Researcher: The target is the respiratory-chain NADH dehydrogenase 24 Kd subunit from Anaerococcus, possibly just one domain of it: MKIQVCAGARCTMLGSDIIYNRLSDFVEEFNNRIYKGDLDVQEIELEIEMVTCNDVCKKNKKNSPVVIVDGKIFTNAKTQVIMEYILDKAFEENFK

The starting nanobody, numbered sequentially along its chain, is: EVQLVESGGGLVQAGGSLRLSCVASGITGPIEYMAWYRQPPGNERDWVATIFNNFDFFADSVKGRFTVSRDNAKNTLYLQMNSLEPEDTATYYCWDGGRKIWGQGTLVTVSS

Predicted starting complex, target first:
Amino acid sequence: MKIQVCAGARCTMLGSDIIYNRLSDFVEEFNNRIYKGDLDVQEIELEIEMVTCNDVCKKNKKNSPVVIVDGKIFTNAKTQVIMEYILDKAFEENFK
Amino acid sequence: EVQLVESGGGLVQAGGSLRLSCVASGITGPIEYMAWYRQPPGNERDWVATIFNNFDFFADSVKGRFTVSRDNAKNTLYLQMNSLEPEDTATYYCWDGGRKIWGQGTLVTVSS
């Protein structure tokens, strides 16, 4: 599962750096628990990166900050919303 | 049918502690994905903490003060709240993430 945080100037001004840092801590702990076998969730590895601005930010300034998770676009993104989405997907995969 | 019933709320002085319980009736398996939320008076419901399998994590405002635990034999989720502040005053709700159901809430009032 790939998490992409917008590195554009407006997104950064509106806290995308803070979102990236919090999500990075979450990603690191999640992956580490899977690696150690402490988290019984099937084969979900999280990746996070900063990406350059896309048309979503350019189209409407109210869309910032933008986060993209496996192609799903989150506008006016909040860390908790992204984490809940990730956990919902992980839970769904775990009980297939 | 599955129901969530919170308990343990009440009046406590700042610096005090409370433990909230959430009993999940009608569940036949271990607690895998549950959370605590709170709604301060006149405000929106805010996330507090989540337990997901053996992974737990917390809102920044409660890190180091609150912990979560579960007792699968009793189908109960706990929220241990320490070093309570007046800002922690809220109705606390239990949420089951797998079933997307809410409890009725339990009121916590922290006085100065």

Modeller: All structures and effects here come from structure prediction, with no binding measurements behind them.

Researcher: The first step is p.Asn53Lys/p.Phe57Trp, both in CDR2. What happens?

Modeller: Predicted affinity rises sharply, making this the best design so far. Binder Asn53 rests against target Leu39, whereas lysine forms a salt bridge with Asp40. Binder Phe57 lies on target Phe26, Met83 and Leu87; the broader tryptophan leaves Met83 but adds Phe30, Arg33 and Phe91. Charge pairing and wider coverage of this aromatic patch could both help, though the pose also shifts and neither swap can take sole credit.

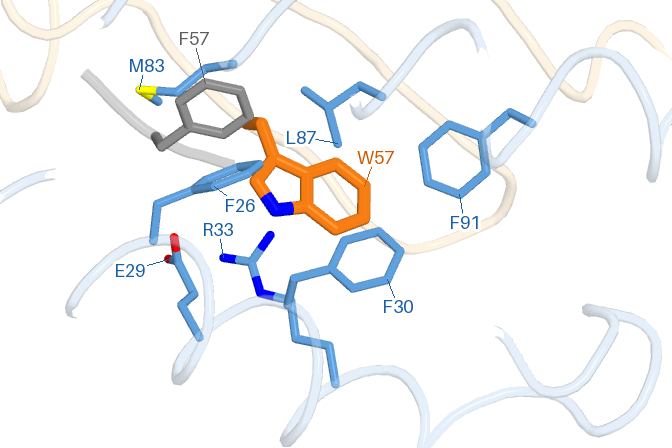
The p.Phe57Trp swap near target Phe26, Phe30, Leu87 and Phe91, with the old side chain gray, the new one orange and target residues blue. Throughout, dashed lines are the polar contacts of just the one model drawn; the text goes by what most predictions agree on, which may be fewer bonds.

Researcher: With those carried forward, what does p.Lys100Arg do in CDR3?

Modeller: It brings a large fall in predicted affinity. Binder Lys100 only grazes target Asp88 and Glu92, and arginine would keep a positive charge near these acids. Yet the variant has no reliable pose, so contacts cannot explain the loss.

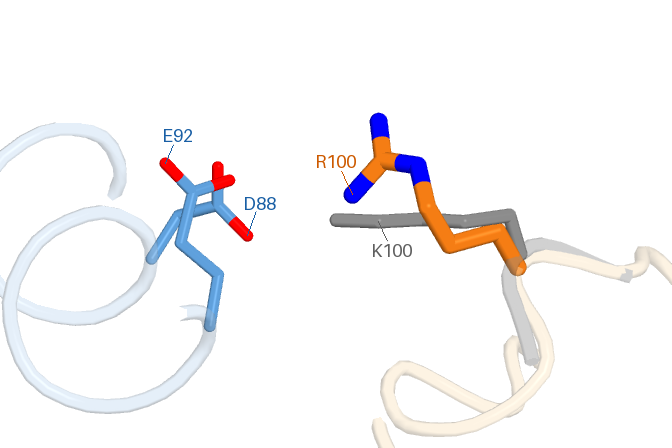
The p.Lys100Arg swap overlaid on the earlier pose, beside target Asp88 and Glu92.

Researcher: How about p.Tyr33Arg/p.Ala59Pro, in CDR1 and CDR2?

Modeller: Predicted affinity falls steeply, and the nanobody sits differently. Binder Tyr33 hydrogen-bonds to target Asp88 and lies against Phe91 and Phe95. Arginine makes a salt bridge with Asp88 but abandons both rings. Proline at binder position 59 also loses alanine's contact with target Gln80. The charge pair may be poor compensation for the packing, or proline may strain the backbone.

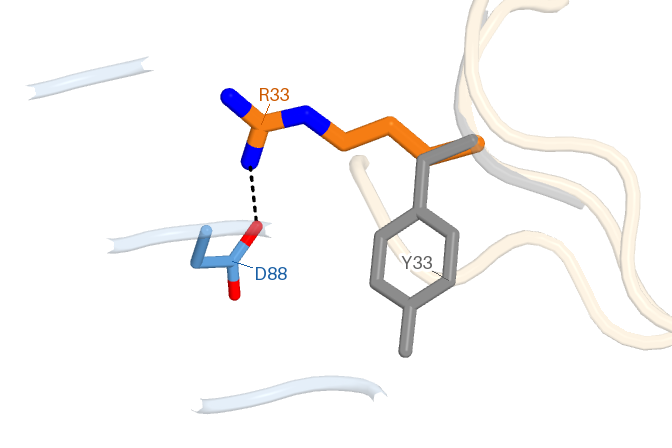
The p.Tyr33Arg swap near target Asp88, with the old binder overlaid on the new pose.

Researcher: And p.Phe52Val, in CDR2?

Modeller: Predicted affinity rises, and this becomes the best design so far. Binder Phe52 touches target Val41 and Phe91, while valine touches Phe91 and Phe95. Binder Glu32 and Lys53 also reach target Phe95 now, and Lys53 meets Leu39. The smaller hydrophobic side chain probably lets its neighbours settle against the target.

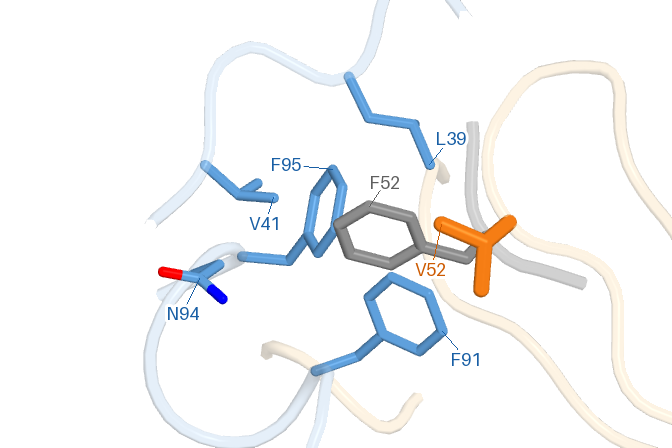
The p.Phe52Val swap among target Leu39, Val41, Phe91 and Phe95.

Researcher: Building on Val52, what comes of p.Gly97Lys/p.Gly98Val in CDR3?

Modeller: The pair lowers predicted affinity. The binder's glycines make little contact, whereas Lys97 forms a salt bridge with target Asp88 and Val98 leans on Phe95. Binder Lys63 also pairs with target Glu29, but Tyr33 loses its hydrogen bond to Asp88. Glycine allows backbone shapes that other residues resist, so the new contacts may come at a cost to the loop.

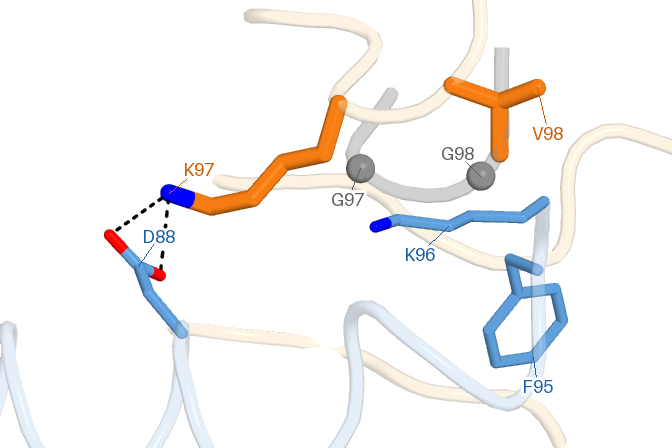
The p.Gly97Lys/p.Gly98Val swaps beside target Asp88, Phe95 and Lys96.

Researcher: What about p.Thr50Met, at the start of CDR2?

Modeller: Predicted affinity falls a long way. Binder Thr50 just brushes target Leu87. Methionine presses against it, but the binder's framework Trp47 loses contact with target Gln80. A longer side chain may crowd this spot, although those small changes hardly account for such a loss.

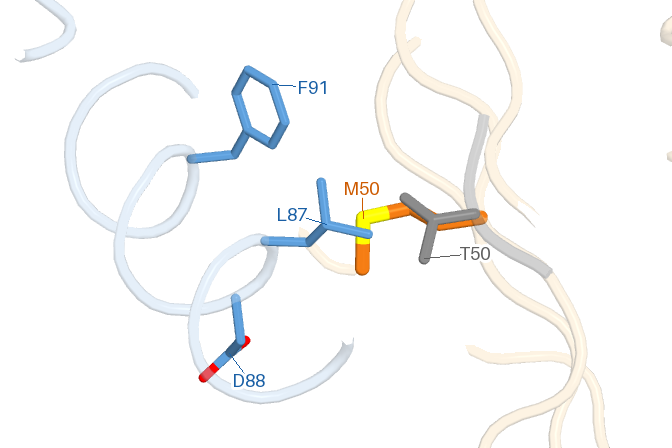
The p.Thr50Met swap near target Leu87, Asp88 and Phe91.

Researcher: What is the effect of p.Gly98Ala/p.Lys100Ser?

Modeller: Predicted affinity holds about level, so the best design so far stands. Binder Ala98 settles on target Phe95, and position 100 trades a faint contact with target Glu92 for one with Lys96. Binder Tyr33 again loses its bond to target Asp88, so that bond seems dispensable. Small residues appear tolerable at both positions, unless their effects cancel.

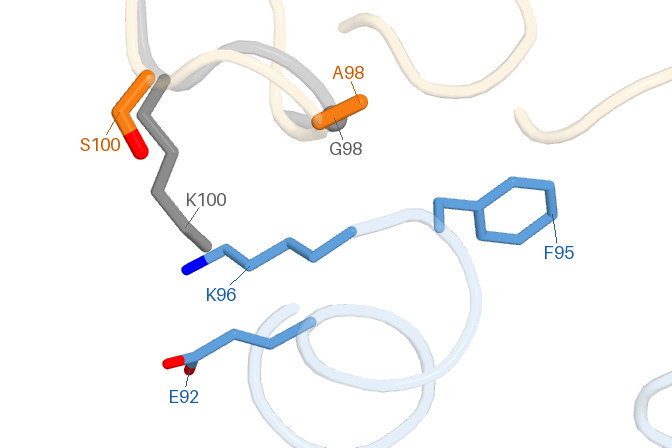
The p.Gly98Ala/p.Lys100Ser swaps beside target Glu92, Phe95 and Lys96.

Researcher: How does p.Tyr33His/p.Asp56Tyr fare?

Modeller: There is a steep fall in predicted affinity, with no dependable pose. In the best design so far, binder Tyr33 engages target Asp88, Phe91 and Phe95, while Asp56 in CDR2 makes a backbone hydrogen bond with target Arg33. Removing an acid beside that arginine could hurt, but the two swaps cannot be separated.

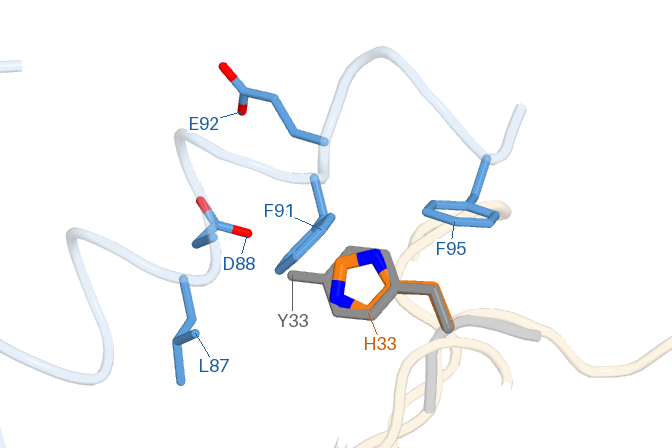
The p.Tyr33His swap overlaid on the earlier pose, near target Asp88, Phe91 and Phe95.

Researcher: What does p.Val52Leu give?

Modeller: Much lower predicted affinity. Leucine touches target Phe91 and Phe95 just as valine does, but binder Tyr33 loses Phe95 and Trp57 loses Phe91. Tyr33 gains packing on target Asp88 and Lys100 a salt bridge with Glu92, apparently without making up for it. Since valine also outperforms phenylalanine, I infer that a compact side chain leaves the neighbouring rings room to pack.

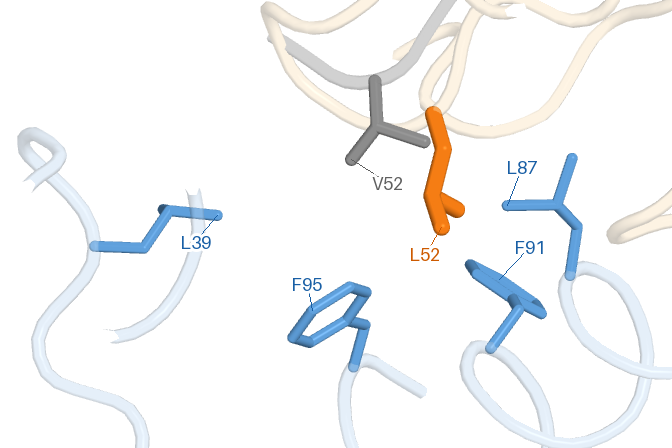
The p.Val52Leu swap among target Leu39, Leu87, Phe91 and Phe95.

Researcher: And p.Tyr33Phe/p.Thr50Val?

Modeller: Predicted affinity falls heavily, and no convincing pose emerges. Both swaps remove a binder hydroxyl: that of Tyr33, which hydrogen-bonds to target Asp88, and that of Thr50, at the edge of Leu87. Either polar group might matter despite the similar shapes, but there are no new contacts to judge by.

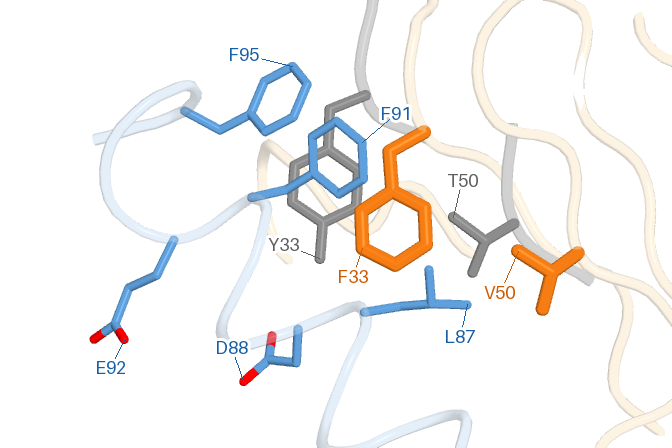
The p.Tyr33Phe/p.Thr50Val swaps near target Leu87, Asp88, Phe91 and Phe95.

Researcher: What happens with p.Phe55Trp/p.Trp57Leu in CDR2?

Modeller: Predicted affinity falls, and the pose shifts. Binder Phe55 lies along target Arg33, Gly37 and Leu39; tryptophan there leaves Gly37 and spreads onto Phe26, Glu29 and Phe30. Of the broad patch under binder Trp57, leucine keeps only target Phe26. Binder Trp47 also loses target Glu84 and Leu87, although Lys53 regains its salt bridge with Asp40. The large ring seems more useful at 57 than at 55.

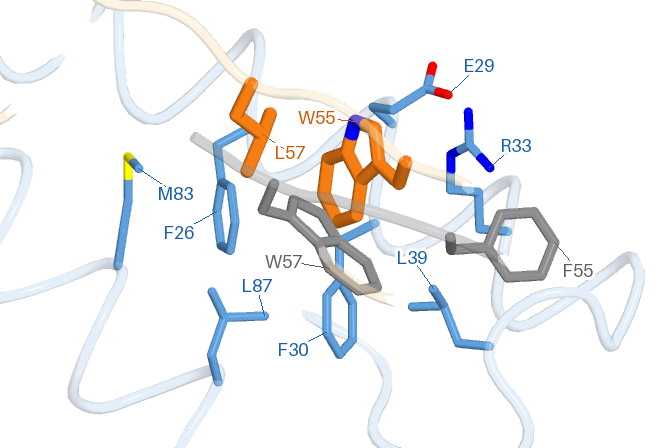
The p.Phe55Trp/p.Trp57Leu swaps near target Phe26, Phe30, Arg33, Leu39 and Leu87.

Researcher: How does p.Val52Asn compare?

Modeller: Predicted affinity falls far below that of the best design so far, and the binder's placement is uncertain. Asparagine is close to valine in size, but its amide needs hydrogen-bond partners, which target Phe91 and Phe95 are ill suited to supply. Binder position 52 probably needs to be nonpolar as well as small.

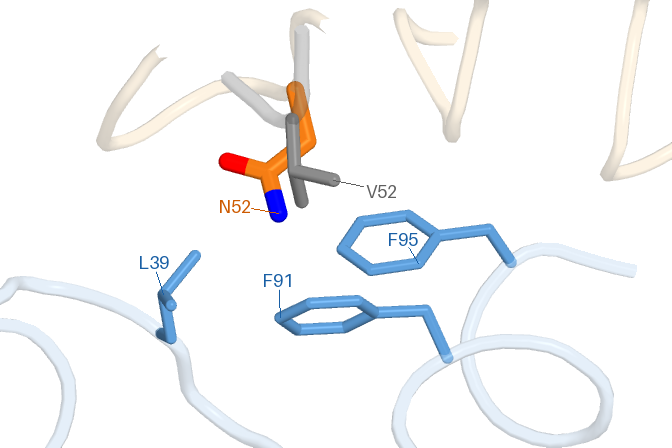
The p.Val52Asn swap overlaid on the earlier pose, beside target Leu39, Phe91 and Phe95.

Researcher: What about p.Gly98Tyr?

Modeller: This swap lowers predicted affinity. Binder Gly98 merely skims target Phe95 and Lys96. Tyrosine lies against Phe95, but binder Glu32 loses that ring and Tyr33 loses its bond to target Asp88. The added bulk may displace existing contacts.

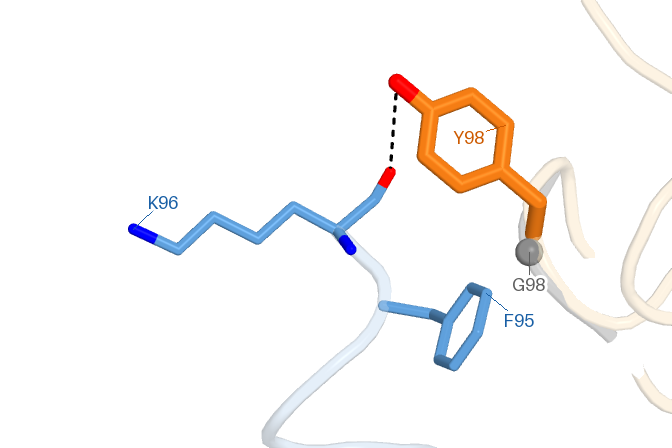
The p.Gly98Tyr swap beside target Phe95 and Lys96.

Researcher: What follows from p.Tyr33Glu/p.Asp56His?

Modeller: A large fall in predicted affinity, with no trustworthy pose. Glutamate replaces the binder ring lying on target Phe91 and Phe95 and would put negative charge near Asp88. Histidine removes the binder's acid beside target Arg33. Either change could plausibly be responsible.

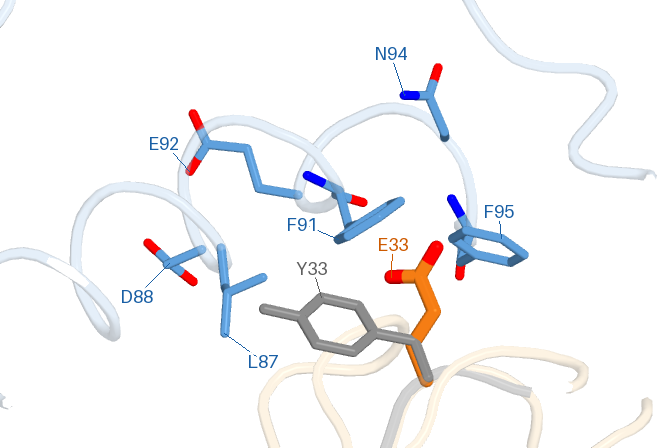
The p.Tyr33Glu swap overlaid on the earlier pose, near target Asp88, Phe91, Glu92 and Phe95.

Researcher: And p.Tyr33His/p.Phe55Leu?

Modeller: Predicted affinity rises, giving a new best design so far. Binder His33 keeps tyrosine's contacts with target Phe91 and Phe95, rests on Asp88, and hydrogen-bonds to the backbone of Leu87 instead of to Asp88. Binder Leu55 retains target Arg33 and Leu39 while letting go of Gly37. In the framework, Asp60 gains hydrogen bonds and packing with target Gln80 as Trp47 releases it. Neither swap is isolated, but histidine can evidently fit here, which casts suspicion on p.Asp56Tyr in the earlier pairing.

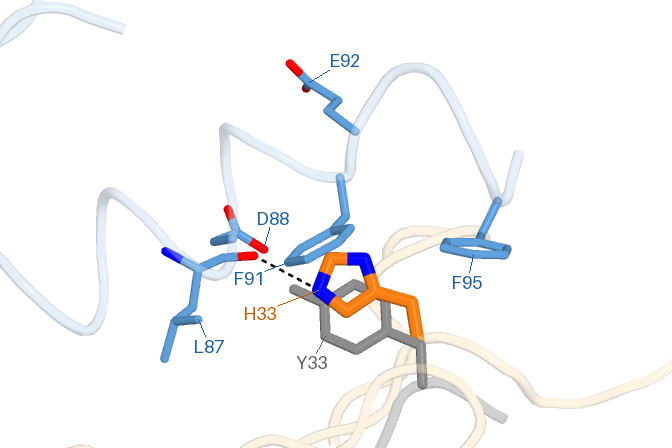
The p.Tyr33His swap near target Leu87, Asp88, Phe91 and Phe95.

Researcher: With both of those kept, what does p.Lys53Glu/p.Asn54Lys do?

Modeller: Predicted affinity falls sharply. Binder Lys53 lies against target Leu39 and Phe95, whereas glutamate brings a negative charge close to Asp40. Binder Asn54 hardly reaches target Leu39, and lysine there finds no lasting partner. Repulsion from Asp40 is a likely cause, though both swaps may contribute.

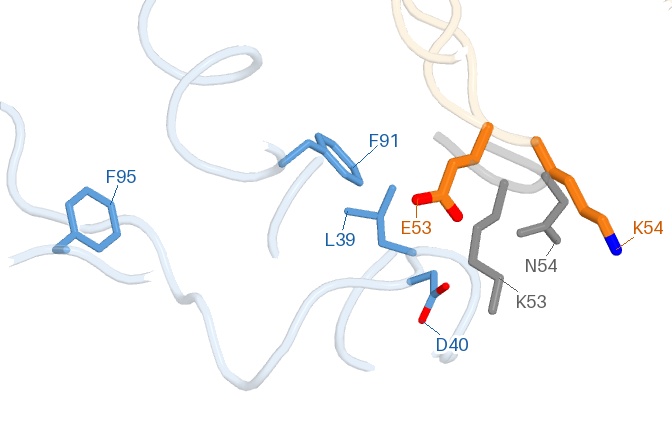
The p.Lys53Glu/p.Asn54Lys swaps near target Leu39, Asp40 and Phe95.

Researcher: How about p.Gly98Ile?

Modeller: Predicted affinity falls. Isoleucine reaches onto target Phe95, which glycine only skims, but the binder's Trp95 loses a hydrogen bond to target Asp88. As with valine and tyrosine, bulk here seems to disturb more than it adds.

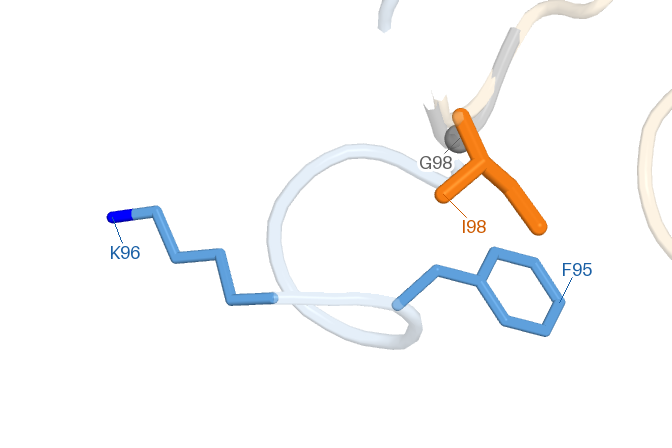
The p.Gly98Ile swap beside target Phe95 and Lys96.

Researcher: Which design is best overall?

Modeller: The one carrying p.Tyr33His/p.Phe52Val/p.Asn53Lys/p.Phe55Leu/p.Trp57, with the last position changed from phenylalanine in the first step. Its predicted affinity is far above that of the start, and its modelled interface is moderately confident. The sequence is: EVQLVESGGGLVQAGGSLRLSCVASGITGPIEHMAWYRQPPGNERDWVATIVKNLDWFADSVKGRFTVSRDNAKNTLYLQMNSLEPEDTATYYCWDGGRKIWGQGTLVTVSS

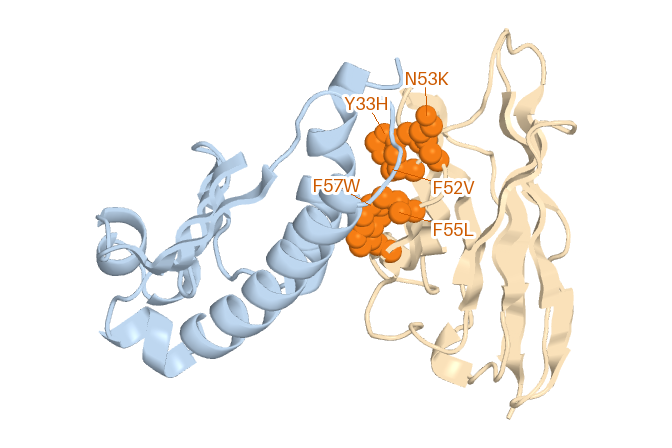
The final complex, with the target pale blue, the binder pale orange and side chains that differ from the start as orange spheres.

Researcher: What does this target want from a binder?

Modeller: The predictions favor close coverage of its hydrophobic surface. That means a large aromatic, Trp57, on target Phe26, Phe30, Leu87 and Phe91, with framework Trp47 on Met83, Glu84 and Leu87. Against target Phe91 and Phe95, they favor compact, nonpolar Val52 and a ring able to hydrogen-bond at binder position 33, histidine or tyrosine. Binder Leu55 and Lys53 cover target Leu39.

Around that core, the favored design pairs opposite charges: binder Asp56 with target Arg33, Asp60 with Arg22, and Lys100 with Asp88 and Glu92, though serine at 100 appears tolerable. Binder Tyr37 and Trp95 add hydrogen bonds to target Glu84 and Asp88, respectively.

The predictions argue against larger or polar residues at binder position 52, methionine at 50, arginine at 100, and anything bulkier than alanine at 98. Paired swaps also suggest avoiding charged residues at 33, an acid at 53, leucine at 57 and the loss of Asp56. An extra contact is not enough in itself, since it often comes at a neighbour's expense.